A minibinder for a bacterial EndoU nuclease domain

Our starting design is a 63-residue minibinder, modelled with one helix lying across its target, a second helix alongside, and an acidic tail reaching over the target's strands. The target is a bacterial EndoU nuclease domain-containing protein.

Target: MHNDNGGAPHEKADLIDAKARKHILDGDASGGGHRSGTGMPGKCEFPAGWSDDKIIKAILDVATDPASAVRPGGGGRQVVEGTRGGVDIRVIVEPVSKGGRIVTGFPLNLPRNP

Starting design: MSESSSSRSSYINLMEFYMLMFLRALKAGNAKGARQALRAMRELLEKMRNGDEVRDDDVDGDW

Modelled complex:
Amino acid sequence: MHNDNGGAPHEKADLIDAKARKHILDGDASGGGHRSGTGMPGKCEFPAGWSDDKIIKAILDVATDPASAVRPGGGGRQVVEGTRGGVDIRVIVEPVSKGGRIVTGFPLNLPRNP
Amino acid sequence: MSESSSSRSSYINLMEFYMLMFLRALKAGNAKGARQALRAMRELLEKMRNGDEVRDDDVDGDW
């Protein structure tokens, strides 16, 4: 039958597709790679004790929490920030007109790789 | 030439973002979350009424 969500996901779990998950965790040509141990120069990594699922859940939780701080980024995207487990997290979300999905998420208050 | 058209677009995008948060909160039975989303939308409208510009944060290079 019809999918009538208007192009933007209603379901929280649908906000991060497989491409975004790979970008966030492993990285790709455009960046990303925030899983602990990836070692990407200049990148901030999530804590070593955080599983992949914990990382993704934290990003989803910040992006969908009405208490998160939200401001515009470039290209119509929203910059959404919140804290989970002592980690300050920034999430980048496409505008609703472009599907409203999460582009990436990364920690702010942890050391960057050399 | 390029005046505050990006501010107007940013307000629309933020409003749509919070409308989705409101709808998700309603679906989840989260009255507190719904009130927070409505408050954020009211604050955006007040900024628009006051003529405040919205500052874009350039985060494209850090992803």

The binder's first helix meets the target around Val70 and Val96, its second meets Pro66, and its tail ends near Phe106. Every structure and binding effect here, however plausible, is computed rather than measured. We compare each candidate with the reference, meaning the best design so far, and all substitutions are in the binder.

1. We begin with glycine 33 to isoleucine, in the second helix, where glycine just grazes the target's Pro66. When this enters the reference, predicted binding declines sharply, and no reliable pose emerges. A greasy side chain that branches close to the backbone may fit poorly here.

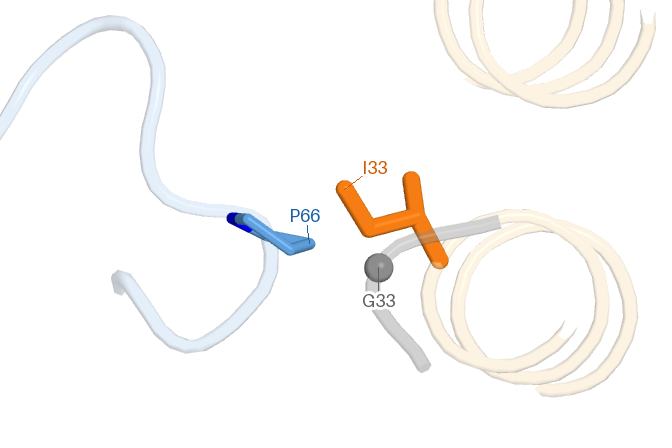
Glycine 33 to isoleucine beside target Pro66, with the old side chain gray, the new one orange and target residues blue. In every panel, a dashed line is a polar contact in that particular model; some don't hold up in repeat predictions, and the text doesn't count them.

2. Glutamine 36, on the same helix, rests against the target's Pro66 and Ala67. Glutamine 36 to tryptophan is worth a look, because it severely impairs predicted binding. The model cannot place the binder with confidence, perhaps because the rigid indole needs more room than this loop offers.

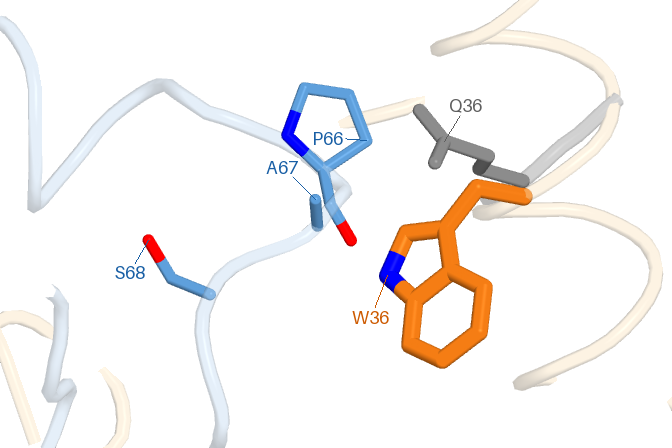
Glutamine 36 to tryptophan, overlaid on the reference pose, near target Pro66, Ala67 and Ser68.

3. Next come tyrosine 18 to phenylalanine and methionine 21 to tyrosine, in the first helix. Tyr18 touches the target's Val70, while Met21 covers Thr64, Asp65 and Pro66. If the binder takes on both, its engagement will likely be badly impaired. The pose becomes uncertain, and either the lost hydroxyl at 18 or the new ring at 21 could be responsible.

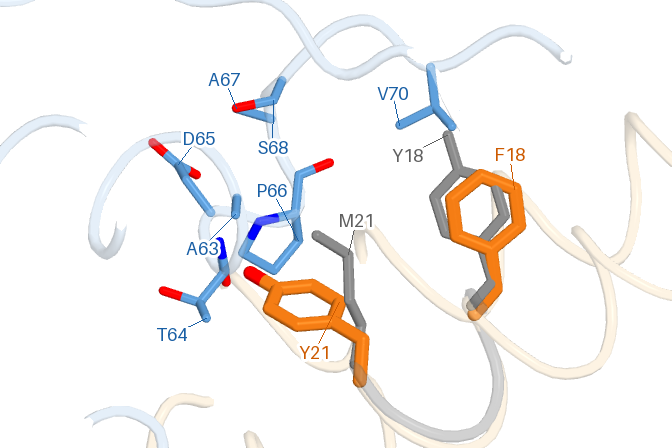
Tyrosine 18 to phenylalanine and methionine 21 to tyrosine, overlaid on the reference pose, near target Thr64, Pro66 and Val70.

4. In the tail, Arg55 only brushes the target's Pro72. When we introduce arginine 55 to glutamine, predicted binding holds steady, and we keep the reference. Glutamine is just as peripheral, so the charge seems to matter little. Elsewhere, the binder's Val59 loses touch with target Arg90.

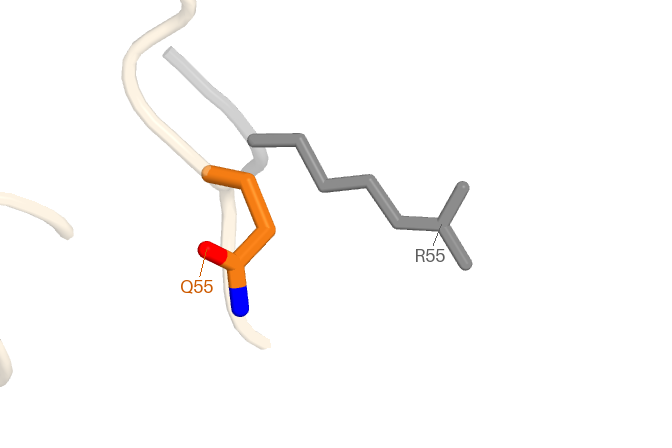
Arginine 55 to glutamine, with no target residue near enough to draw.

5. Lys27, in the first helix, forms a salt bridge with the target's Glu11. Lysine 27 to histidine deserves a look, because it hardly moves predicted binding. Histidine makes no lasting contact, and the reference stays. The bridge appears dispensable here, as exposed ion pairs often are.

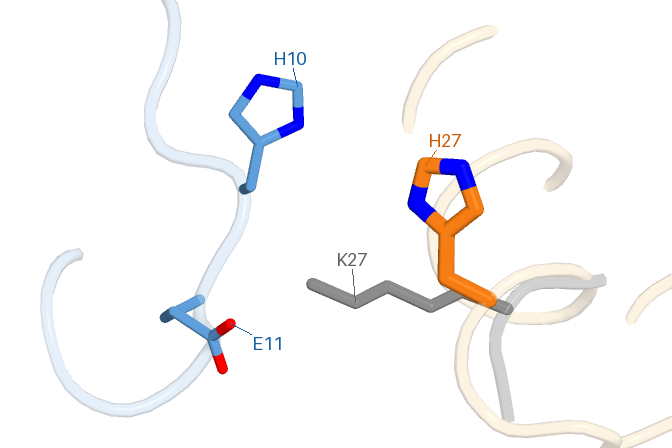
Lysine 27 to histidine, near target His10 and Glu11.

6. The tail's Asp56 lies against the target's Gly73. If the binder takes on aspartate 56 to threonine, its engagement will likely be preserved, so the reference stands. Threonine keeps that contact, suggesting it needs no charge, although the binder's Asn13 stops packing against target Gly76.

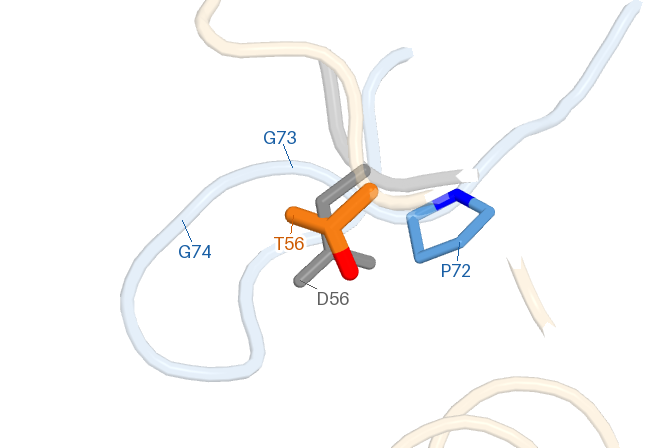
Aspartate 56 to threonine, near target Pro72, Gly73 and Gly74.

7. Now we pair glutamate 16 to tyrosine with valine 59 to leucine. Glu16, in the first helix, touches the target's Val96, and Val59, in the tail, touches Val79 and Arg90. With both introduced, predicted binding falls steeply and no dependable pose remains. Both side chains grow, so either might crowd its site.

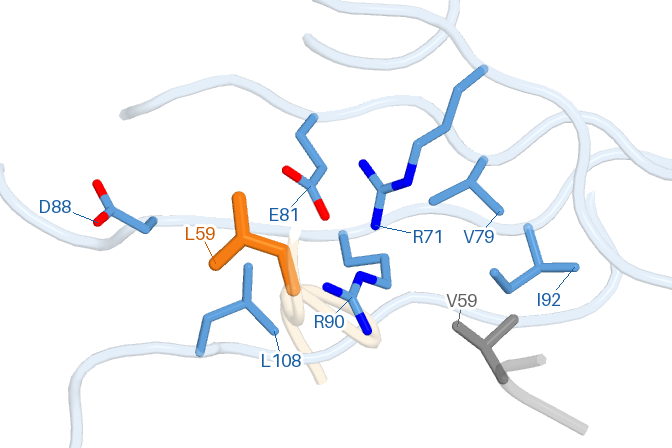
Valine 59 to leucine, overlaid on the reference pose, near target Val79, Arg90 and Ile92.

8. Phe17, in the first helix, sits among the target's Val70, Gln78, Val80 and Val93. Phenylalanine 17 to leucine merits attention, because it greatly weakens predicted binding. The binder no longer finds a convincing placement. Leucine is still hydrophobic, so this valine-rich patch probably needs the ring's size and flat shape.

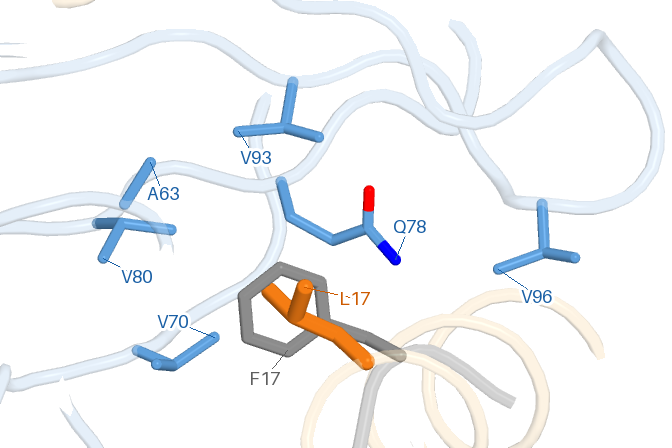
Phenylalanine 17 to leucine, among target Val70, Gln78, Val80 and Val93.

9. One turn earlier, Leu14 leans on the target's Arg71 and Pro72. If the binder takes on leucine 14 to tryptophan, its engagement will likely be much poorer. The pose is unresolved, and a plausible reason is that a large aromatic cannot fit against this strand.

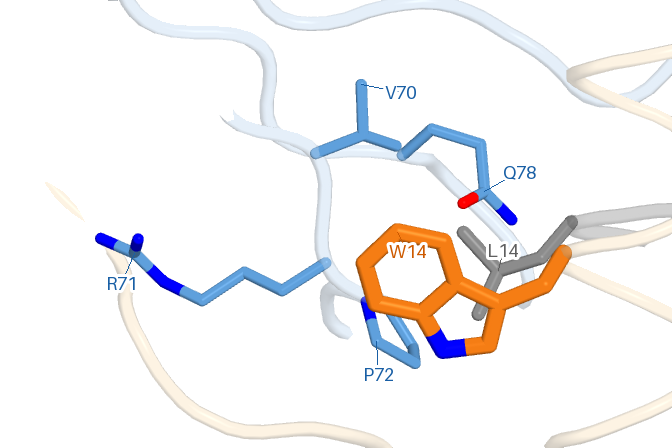
Leucine 14 to tryptophan, near target Val70, Arg71 and Pro72.

10. Here leucine 14 to phenylalanine accompanies phenylalanine 17 to leucine, exchanging the side chains that meet the target's Arg71 and Pro72 and its valine patch. When both go in, predicted binding drops heavily, with no trustworthy pose. The substitution at 17 could explain this alone, and moving the ring to 14 does not compensate.

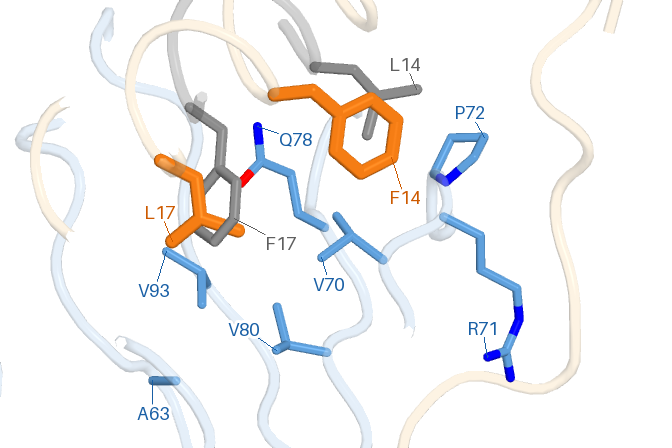
Leucine 14 to phenylalanine and phenylalanine 17 to leucine, near target Val70, Pro72 and Val80.

11. We turn to asparagine 13 to arginine with arginine 24 to threonine, both in the first helix. Asn13 hydrogen-bonds to the backbone of target Gly76 and packs against it and Pro95, while Arg24 touches Thr64. The pair is worth examining, because it strongly impairs predicted binding. No clear pose survives. Losing the hydrogen bond may contribute, but we cannot separate the two substitutions.

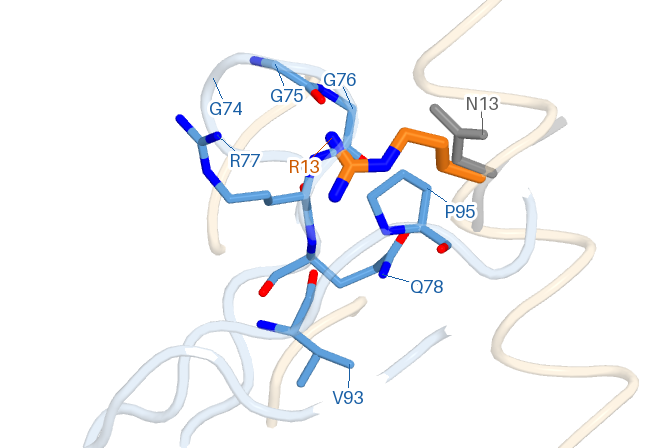
Asparagine 13 to arginine, overlaid on the reference pose, near target Gly76, Gln78 and Pro95.

12. This candidate combines phenylalanine 17 to leucine, at the target's valine patch, with aspartate 60 to asparagine, at a tail position without persistent contact. If the binder takes on both, its engagement will likely suffer greatly. Its placement is again uncertain. The missing ring is probably enough, so we learn little about position 60.

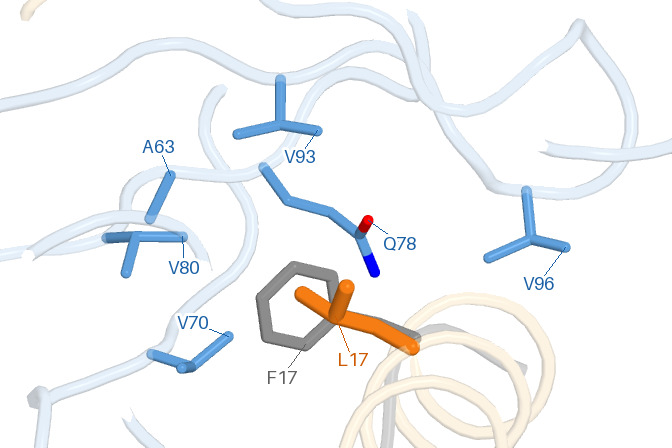
Phenylalanine 17 to leucine, near target Val70, Val80 and Val93.

13. Next is phenylalanine 17 to isoleucine, at that same patch, with aspartate 62 to glutamate. In the tail, Asp62 touches target Phe106, pairs with Arg112 and hydrogen-bonds through its backbone to Lys43. When these are introduced, predicted binding declines sharply, leaving no credible pose. That fits a need for the ring at 17, though the longer glutamate may share the blame.

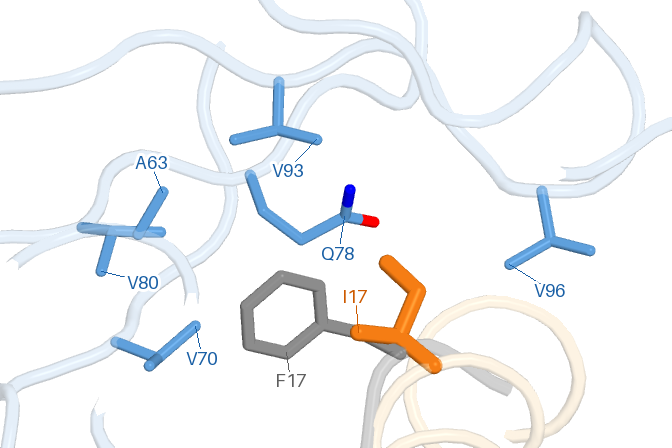
Phenylalanine 17 to isoleucine, overlaid on the reference pose, near target Val70, Val80 and Val93.

14. Now take methionine 21 to leucine with glycine 33 to arginine. Met21 covers the target's Thr64, Asp65 and Pro66, and Gly33 skims Pro66. The pair is worth a look, because it improves predicted binding, and this becomes the reference. Leu21 retains Thr64 and Pro66. Arg33 packs against Asp65 and Pro66 and forms salt bridges with Asp61 and Asp65, despite the like charge of target Arg84 nearby. The binder's Ala37 also reaches Pro66, while Asn13 and Leu14 lose their packing against Gly76 and Pro72. Flexible, positive arginine plausibly suits this acidic spot as isoleucine does not, but neither substitution is tested alone.

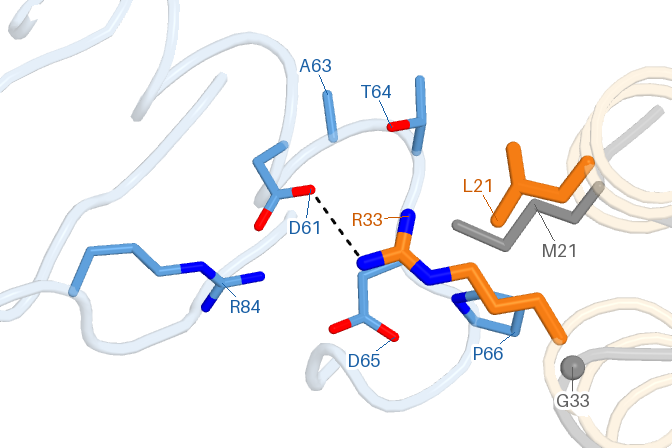
Methionine 21 to leucine and glycine 33 to arginine, near target Asp61, Thr64, Asp65, Pro66 and Arg84.

15. In the new reference, Arg24 rests on the target's Leu15. If the binder takes on arginine 24 to isoleucine, its engagement will likely be enhanced, and we carry this forward. Ile24 packs against target His10, Lys12 and Leu15. The binder's Leu20, Leu23 and Lys27 gain packing with Ala8, His10 and Glu11, respectively. Replacing a positive charge with a compact hydrophobe near Lys12 may let the target's N-terminal stretch settle against the helix.

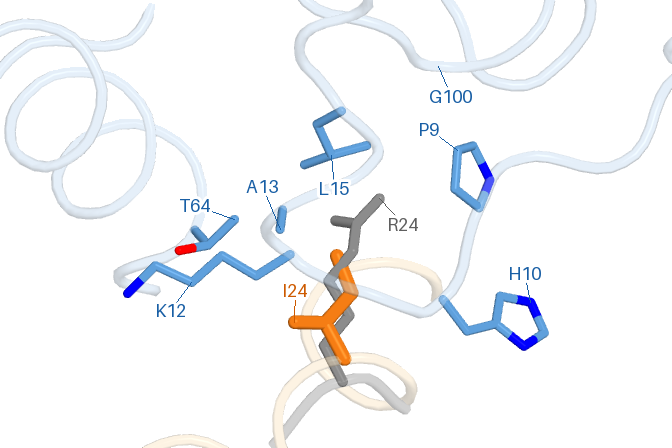
Arginine 24 to isoleucine, near target His10, Lys12 and Leu15.

16. Consider aspartate 60 to alanine with tryptophan 63 to glutamine, both in the tail. Asp60 now pairs with target Arg77 and hydrogen-bonds to the Gly74 backbone. Trp63 packs against Arg77, Ile92, Val103, Thr104 and Phe106, and its backbone hydrogen-bonds to His23, Gly32 and His34. When both substitutions are introduced, predicted binding holds steady, and the reference remains. Gln63 keeps only Phe106, while Ala60 packs against Val79 and Arg90 and hydrogen-bonds to Arg90 through its backbone. The contacts do not readily explain why so much loss costs so little.

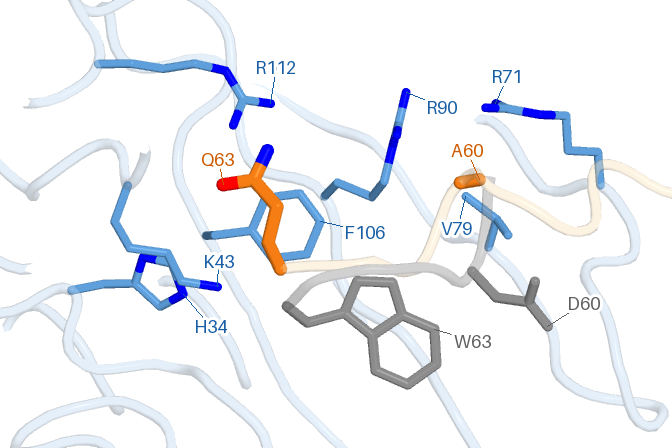
Aspartate 60 to alanine and tryptophan 63 to glutamine, near target Val79, Arg90 and Phe106.

The best design is therefore candidate 15, carrying methionine 21 to leucine, arginine 24 to isoleucine and glycine 33 to arginine. It is predicted to bind far better than the start, with a confidently modelled interface.

Final design: MSESSSSRSSYINLMEFYMLLFLIALKAGNAKRARQALRAMRELLEKMRNGDEVRDDDVDGDW

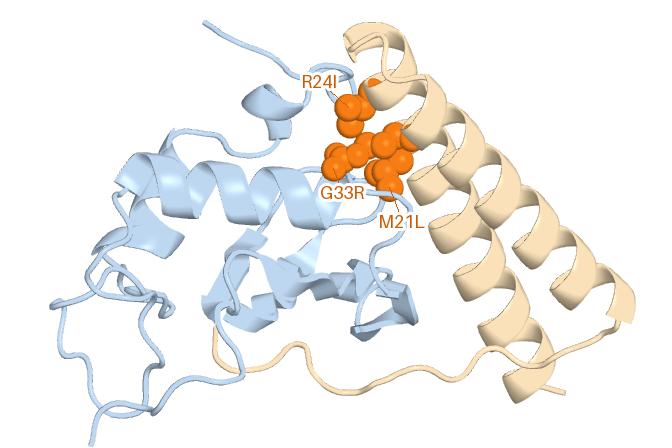
The final complex, with the target pale blue, the binder pale orange and side chains that differ from the start as orange spheres.

So what does this target want? The predictions favor an interface carried by the binder's helices: phenylalanine at 17 on the target's valine patch, and a compact hydrophobe at 24 against His10, Lys12 and Leu15. They also favor, as a pair, leucine at 21 over Thr64 and Pro66 and arginine at 33 facing Asp61 and Asp65.

The tail appears more tolerant at 55 and 56, and even at 60 and 63 when those change together. Its Asp57 holds target Arg71 and Pro72 in both the starting and final models, but is never varied. The predictions argue against trading the ring at 17 for a smaller aliphatic side chain, against isoleucine at 33, and against tryptophan at 14 or 36.